User: The target is a YbaK/aminoacyl-tRNA synthetase-associated domain-containing protein from Nocardiaceae.

Target sequence: MNELHEQVAAALEEFRLPIVIHDHSSFELPVLSPNDVSRTLGISLGRITKSVLLQQQSGTRFVLAVCPIDRRIDMASISRHLGLGRLEVAVEASVSKKCGYQRLGVSPLGLPRDVVVVIDTSLMAYPTVVVGGGNVGIEVELSPWDLAEACNAQIVEITDG

Starting minibinder: MLTLKDFTEEEKKVIKEARQDPNFRNPGPAIMGIAPKYGLSTEEALELIAKLFEVFKEEKKKQ

Co-folded model of the target and the binder:
């Protein structure tokens, strides 16, 4: 049995978000890839997300990018929108130190206020999307509008299409 | 590009009700369903949703 990370649970409670919790240990089949989640839940892969922490190459700012798991993040697009210069994927140690999550459990929920969250526009077309629960093996399904509000996010086209 | 004011009153009502739905507070699917009537591409509809969210954020800051 997997549990939500305390930071995620606190954010969900603070904003009183309607959600569905998906504990992978409760799935009929093992989860070895995002396709297993898509198949088990009966939702398209485009509703299952990844959360990638980016940091400025020449600065101290961090960006958490949320996009469909099957798309590639366009860092140049994010950089142009935010005016932050070149961005790079943050290393594991920075993820842990800045976000309080292990890389495989990153969630856009429960982040420090100084992390800018960007959410890919494509996600807004769905009634719900699936994000990390802060720990490995557990995810949260919620409205992308509610997610954007809870994260004080910017909604931007951040993938190659 | 279209803005929310270009929709009919009935369409605006559907969008407003979707934002207040206790289970789904996302007008996105409603806008995606309306957009073809106005000739919008998927990308244009998604941009409209993003702009509406920014308007919502700014209005909320004033309260």
């Amino acid at each position: 049995m997997n549990e939500l990370h305390e930071q995620v649970a606190a954010a969900l409670e603070e904003f009183r978000l309607p959600i569905v919790i998906h504990d992978h240990s409760s799935f009929e089949l093992p989860v070895l890839s995002p396709n297993d989640v898509s198949r088990t839940l009966g939702i398209s892969l485009g509703r299952i997300t990844k959360s990638v922490l980016l940091q400025q190459q020449s600065g101290t700012r961090f960006v958490l990018a949320v996009c469909p798991i099957d798309r590639r993040i366009d860092m140049a697009s994010i950089s142009r929108h935010l005016g932050l210069g070149r961005l790079e994927v943050a290393v594991e140690a920075s993820v842990s130190k800045k976000c309080g999550y292990q890389r495989l459990g990153v969630s856009p929920l429960g982040l420090p206020r100084d992390v800018v969250v960007v959410i890919d526009t494509s996600l807004m077309a769905y009634p719900t999307v699936v994000v990390g629960g802060g720990n490995v093996g557990i995810e949260v399904e919620l409205s992308p509008w509610d997610l954007a509000e809870a994260c004080n996010a910017q909604i931007v086209e951040i993938t190659d299409g | 590009m279209l803005t929310l004011k270009d929709f009919t009153e009935e369409e605006k009502k559907v969008i407003k009700e979707a934002r207040q739905d206790p289970n789904f507070r996302n007008p996105g699917p409603a806008i995606m369903g309306i957009a073809p009537k106005y000739g919008l591409s998927t990308e244009e509809a998604l941009e409209l949703i993003a702009k509406l969210f920014e308007v919502f954020k700014e209005e909320k800051k004033k309260q």

Reply: All structures and statements about binding here come from computation, with no experimental measurement behind them.

User: What does T8S do in the binder's opening loop?

Reply: It is predicted to be neutral. Neither threonine nor serine has a steady contact with the target here. Elsewhere, binder R25 stops packing against target D146, at no apparent cost. The starting design remains the incumbent.

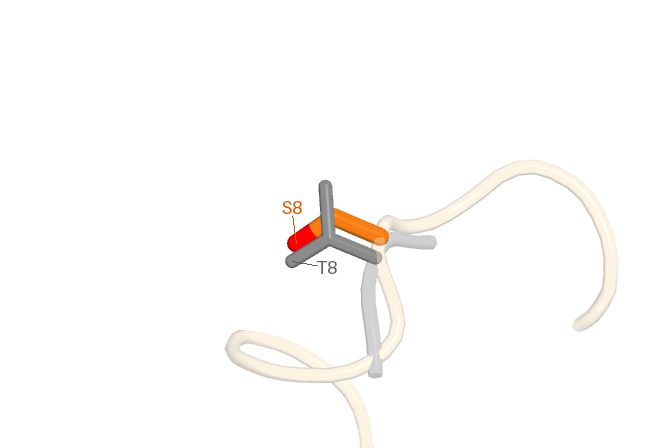
T8S is shown with no target residue near enough to draw; close-ups use gray for the old side chain, orange for the new and blue for the target. These views use one predicted model apiece and draw its polar contacts as dashes; the description keeps to bonds found in a majority of the models.

User: What about L46M, in the binder's third helix?

Reply: Predicted binding is reduced. L46 rests against T121, S122 and A125 on a target helix, while methionine reaches only S122 and A125. Binder F56 also loses target E149. Branched leucine may fill this patch better than a flexible, linear chain, and it stays.

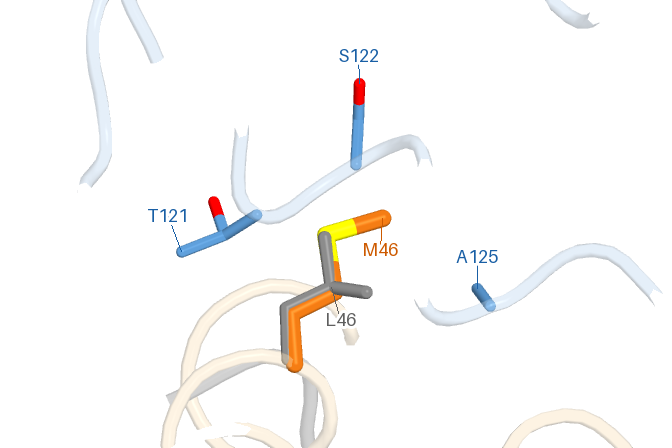
L46M is shown with target T121, S122 and A125.

User: And L46H?

Reply: This swap is predicted to be deleterious too. Histidine keeps target T121 and S122 but gives up A125, which binder I49 picks up. F56 again loses E149. Neither replacement covers the whole patch, which suggests that leucine's shape matters, so L46 is retained.

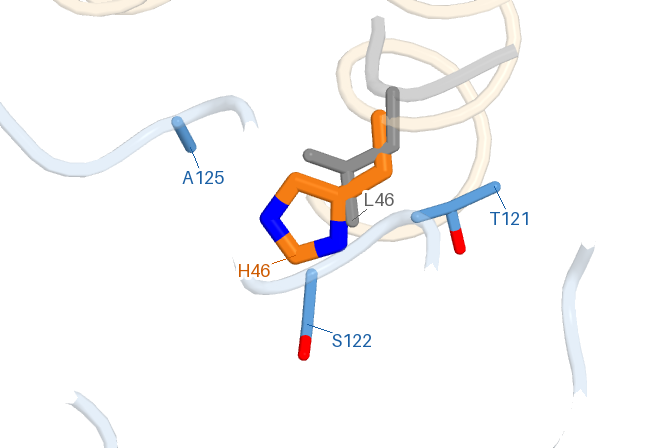
L46H is shown with target T121, S122 and A125.

User: Further along that helix, how does F53I fare?

Reply: Predicted binding is sharply reduced. F53 nestles among target W145, A148, E149 and I155, bridging a helix and a strand. With isoleucine, the complex cannot be modelled reliably. A shorter, branched side chain probably cannot span that site as the flat ring does. The swap is dropped.

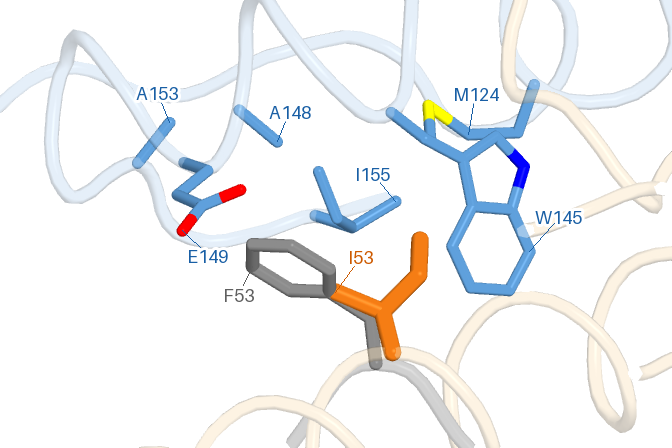
F53I is shown with target M124, W145, A148, E149, A153 and I155.

User: What happens with F53W?

Reply: It is predicted to be strongly deleterious. Tryptophan keeps phenylalanine's packing partners and adds a hydrogen bond to the backbone of target A153, while binder N26 loses its bond to the M124 backbone. These contacts hardly explain so large a drop, though the bigger ring may fit the site awkwardly. F53 stays.

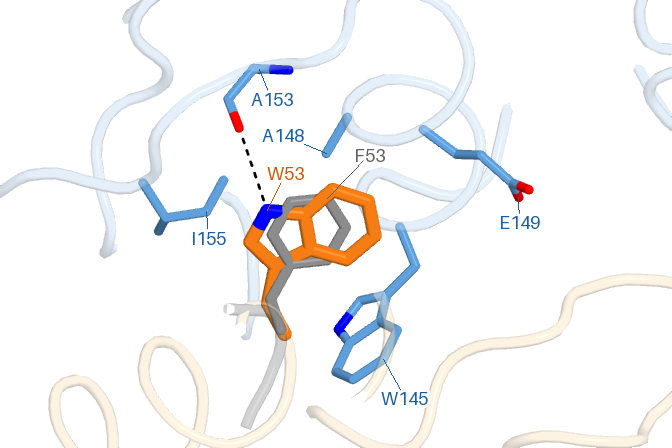
F53W is shown with target W145, A148, E149, A153 and I155.

User: How about K5D in the opening loop together with L52Y in the third helix?

Reply: Predicted binding is improved, and the pair enters the incumbent. Position 5 has no lasting target contact before or after. L52 only grazes target W145, whereas tyrosine packs against it, as an aromatic ring is well suited to do. Binder N26 also trades a backbone hydrogen bond from target M124 to P127, and binder F24 and R25 shed some packing. Because the swaps arrive together, neither can take the credit.

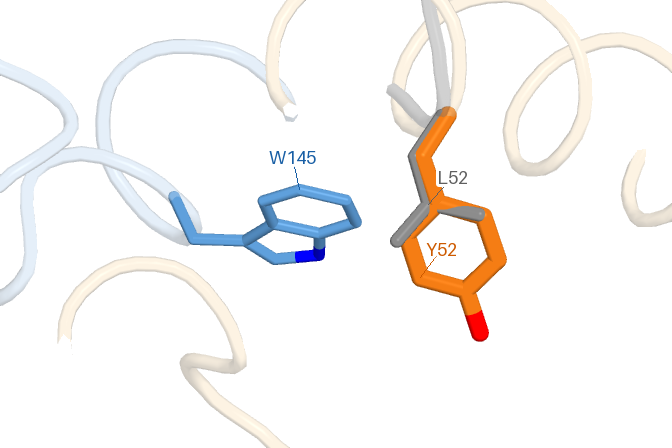
L52Y is shown with target W145.

User: What do F53Y and K60R do together, both in the third helix?

Reply: The combination is predicted to be deleterious. Tyrosine keeps target W145, A148 and I155 but loses E149. Arginine preserves lysine's salt bridge to E149, adds one to D146 and shifts its packing from E149 to W145. Meanwhile, binder N26 and F56 come off W145, and K57 loses its hydrogen bond to the target's A153 backbone. The site may be too snug for tyrosine's hydroxyl, but either swap could be responsible. Neither is kept.

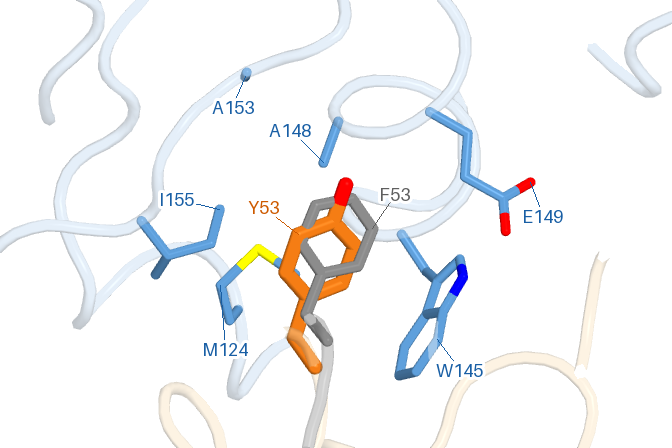
F53Y is shown with target M124, W145, A148, E149, A153 and I155.

User: What about R19K, in the binder's first helix?

Reply: It is predicted to be beneficial, so K19 joins the incumbent. Both residues are positively charged and neither settles against the target, so the contacts do not explain the gain.

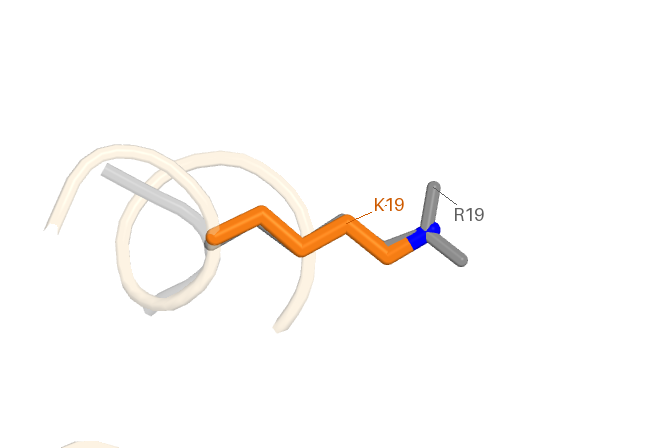
R19K is shown with no target residue in drawing range.

User: And E54W, back in the third helix?

Reply: Predicted binding is essentially unchanged. E54 only brushes target A153, Q154 and I155, and tryptophan finds no steady partner. Binder K57 gains a hydrogen bond to target N152 without evident benefit. Extra bulk seems to offer little at this edge of the interface, and the incumbent keeps E54.

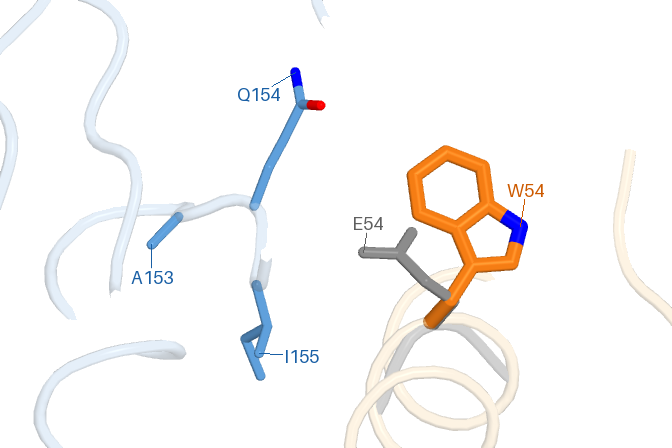
E54W is shown with target A153, Q154 and I155.

User: What comes of I49R with F56M, in the same helix?

Reply: Predicted binding is greatly reduced. In the incumbent, I49 packs against target M124 and W145, and F56 against W145 and E149. The variant has no dependable modelled placement. Putting a charge beside nonpolar side chains could be costly, as could removing a ring from W145, but the effects cannot be separated. Both swaps are discarded.

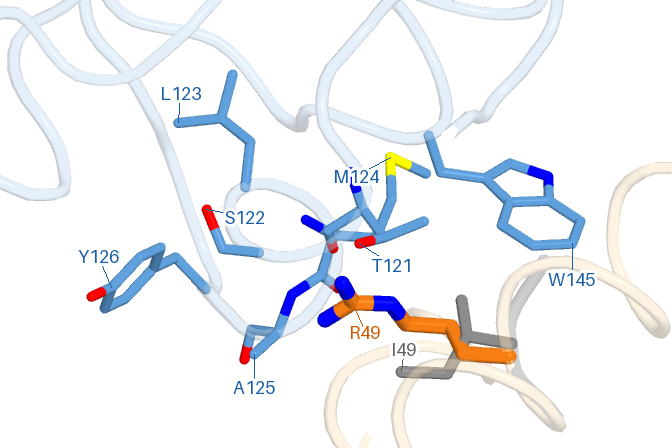
I49R is overlaid on the incumbent's pose, with target T121, S122, L123, M124, A125, Y126 and W145.

User: How do A30V and I34V fare, in the binder's second helix?

Reply: Together they are predicted to be beneficial, and both are carried forward. Neither position holds a target contact before or after. Binder N26 even loses its hydrogen bond to the target's Y126 backbone and its packing on W145. A change in the binder's internal packing is conceivable, but the interface contacts account for neither the gain nor which swap supplies it.

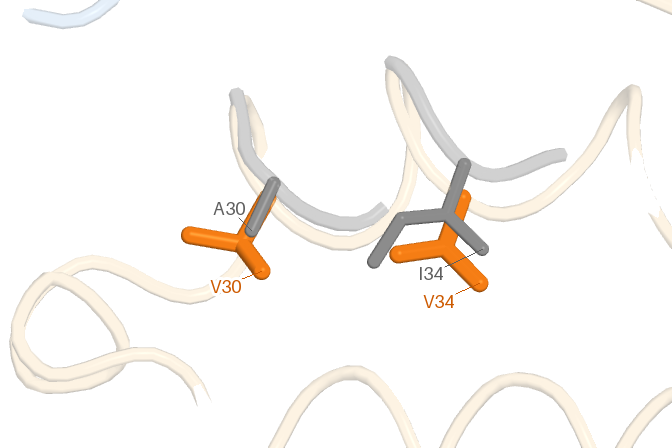
A30V and I34V are shown with no target residue close enough to include.

User: What does K57D do in the third helix?

Reply: It is predicted to be severely deleterious. K57 donates a hydrogen bond to the backbone of A153, in a target loop. Aspartate is shorter and cannot ordinarily donate that bond, and no reliable bound arrangement emerges. Lysine's reach and positive tip plausibly matter, so it stays.

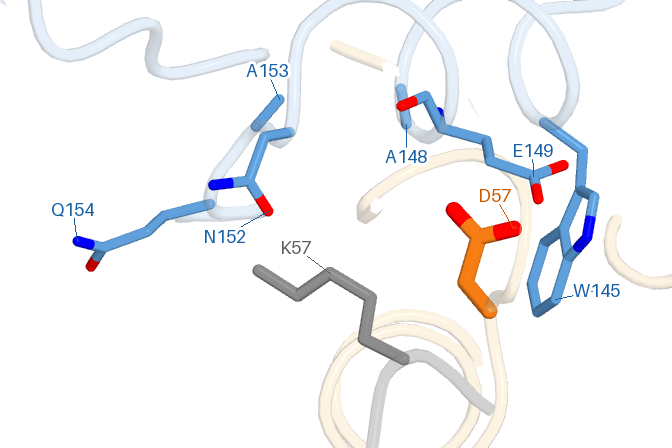
K57D is overlaid on the incumbent's pose, with target W145, A148, E149, N152, A153 and Q154.

User: What about E44Q with Y52L, both in that helix?

Reply: The pair is predicted to be neutral, leaving E44 and Y52 in the incumbent. Position 44 stays clear of the target, and leucine now packs against target W145 as tyrosine does. Unless E44Q masks a loss, position 52 does not need a ring, which cautions against crediting tyrosine for the earlier gain.

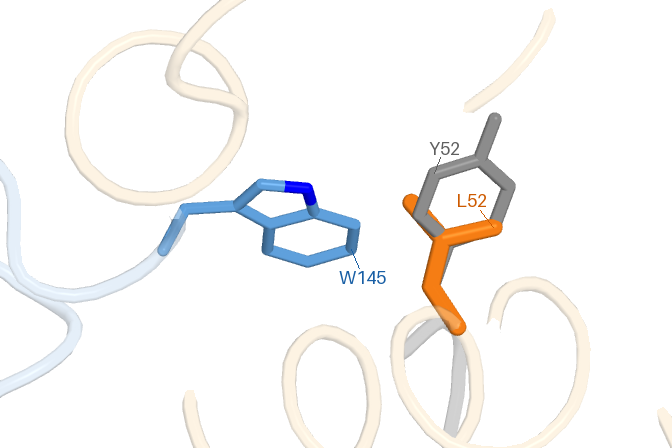
Y52L is shown with target W145.

User: And E10K, in the first helix?

Reply: Predicted binding is about the same. The charge reverses, but neither side chain engages the target, which probably explains the tolerance. The incumbent stands.

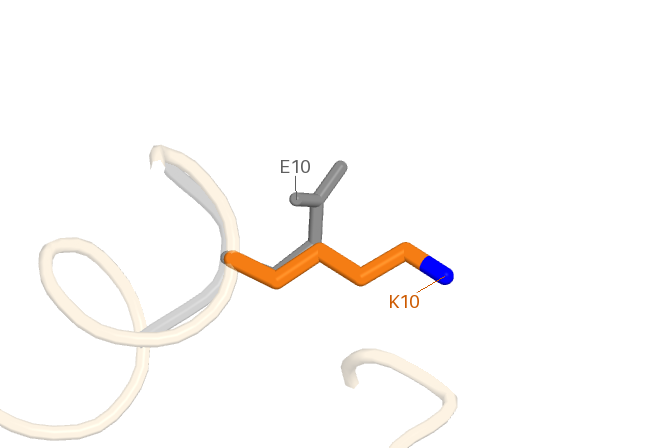
E10K is shown with no target residue nearby to draw.

User: How does K57Y fare?

Reply: Predicted binding is steeply reduced. Where lysine bonds to the target's A153 backbone, tyrosine yields no trustworthy model of the complex. Its hydroxyl can donate a hydrogen bond, but sits on a rigid, uncharged ring. Taken with aspartate, this suggests a need for a long, flexible, positive side chain. K57 is kept.

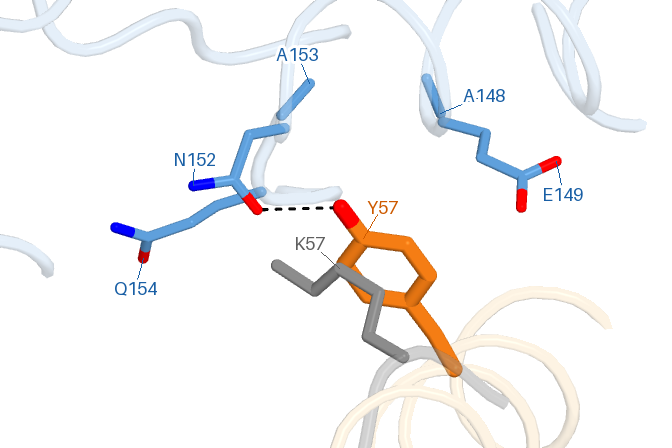
K57Y is shown with target A148, E149, N152, A153 and Q154.

User: What does P27A do at the start of the second helix?

Reply: It is predicted to be strongly deleterious. Alanine still touches target W145, as proline does, and binder E43 comes near the like-charged target E157. That alone is a thin explanation. Proline may also fix the backbone where the helix begins and present a better surface to the tryptophan ring. P27 stays.

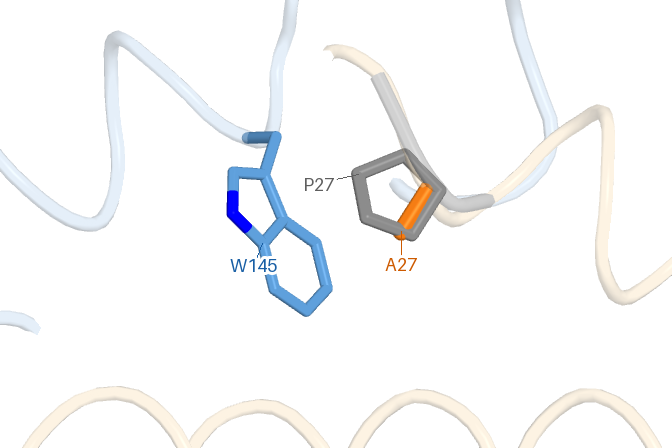
P27A is shown with target W145.

User: Which design is best overall?

Reply: It is the incumbent carrying K5D, R19K, A30V, I34V and L52Y. Its predicted binding is greatly improved over the start, and its interface is modelled with confidence.

Final sequence: MLTLDDFTEEEKKVIKEAKQDPNFRNPGPVIMGVAPKYGLSTEEALELIAKYFEVFKEEKKKQ

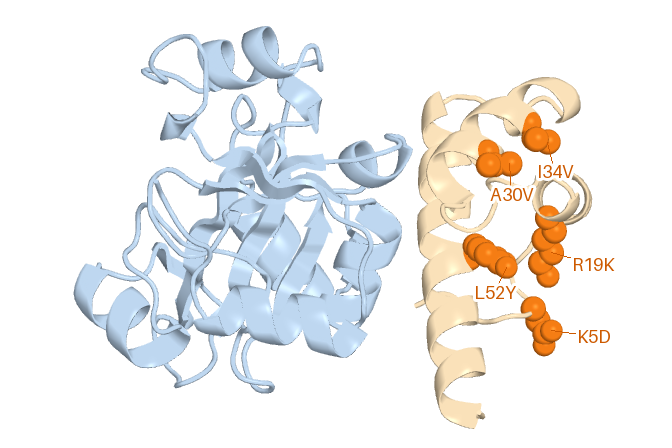
The final complex has the target in pale blue, the binder in pale orange and side chains that differ from the start as orange spheres.

User: What does this target want from a binder?

Reply: The predictions favor nonpolar packing around target W145, supplied by binder P27, Y52, F53 and F56. Position 53 favors phenylalanine, which also reaches target A148, E149 and I155, and position 27 favors proline. Position 52 appears to accept leucine or tyrosine. Beside this core, L46 suits target T121 and S122, I49 covers M124, and binder P29 and M32 rest on A125.

At the polar rim, the predictions favor K57 bonding to the target's A153 backbone. Binder K60 and R25 form salt bridges with target E149 and D146, though neither is tested alone.

The swaps to avoid on this evidence are isoleucine or tryptophan at 53, aspartate or tyrosine at 57, alanine at 27, methionine or histidine at 46, and the pairs I49R with F56M and F53Y with K60R. Added contacts do not reliably improve predicted binding. The favored designs preserve the core and differ mostly at positions away from the target.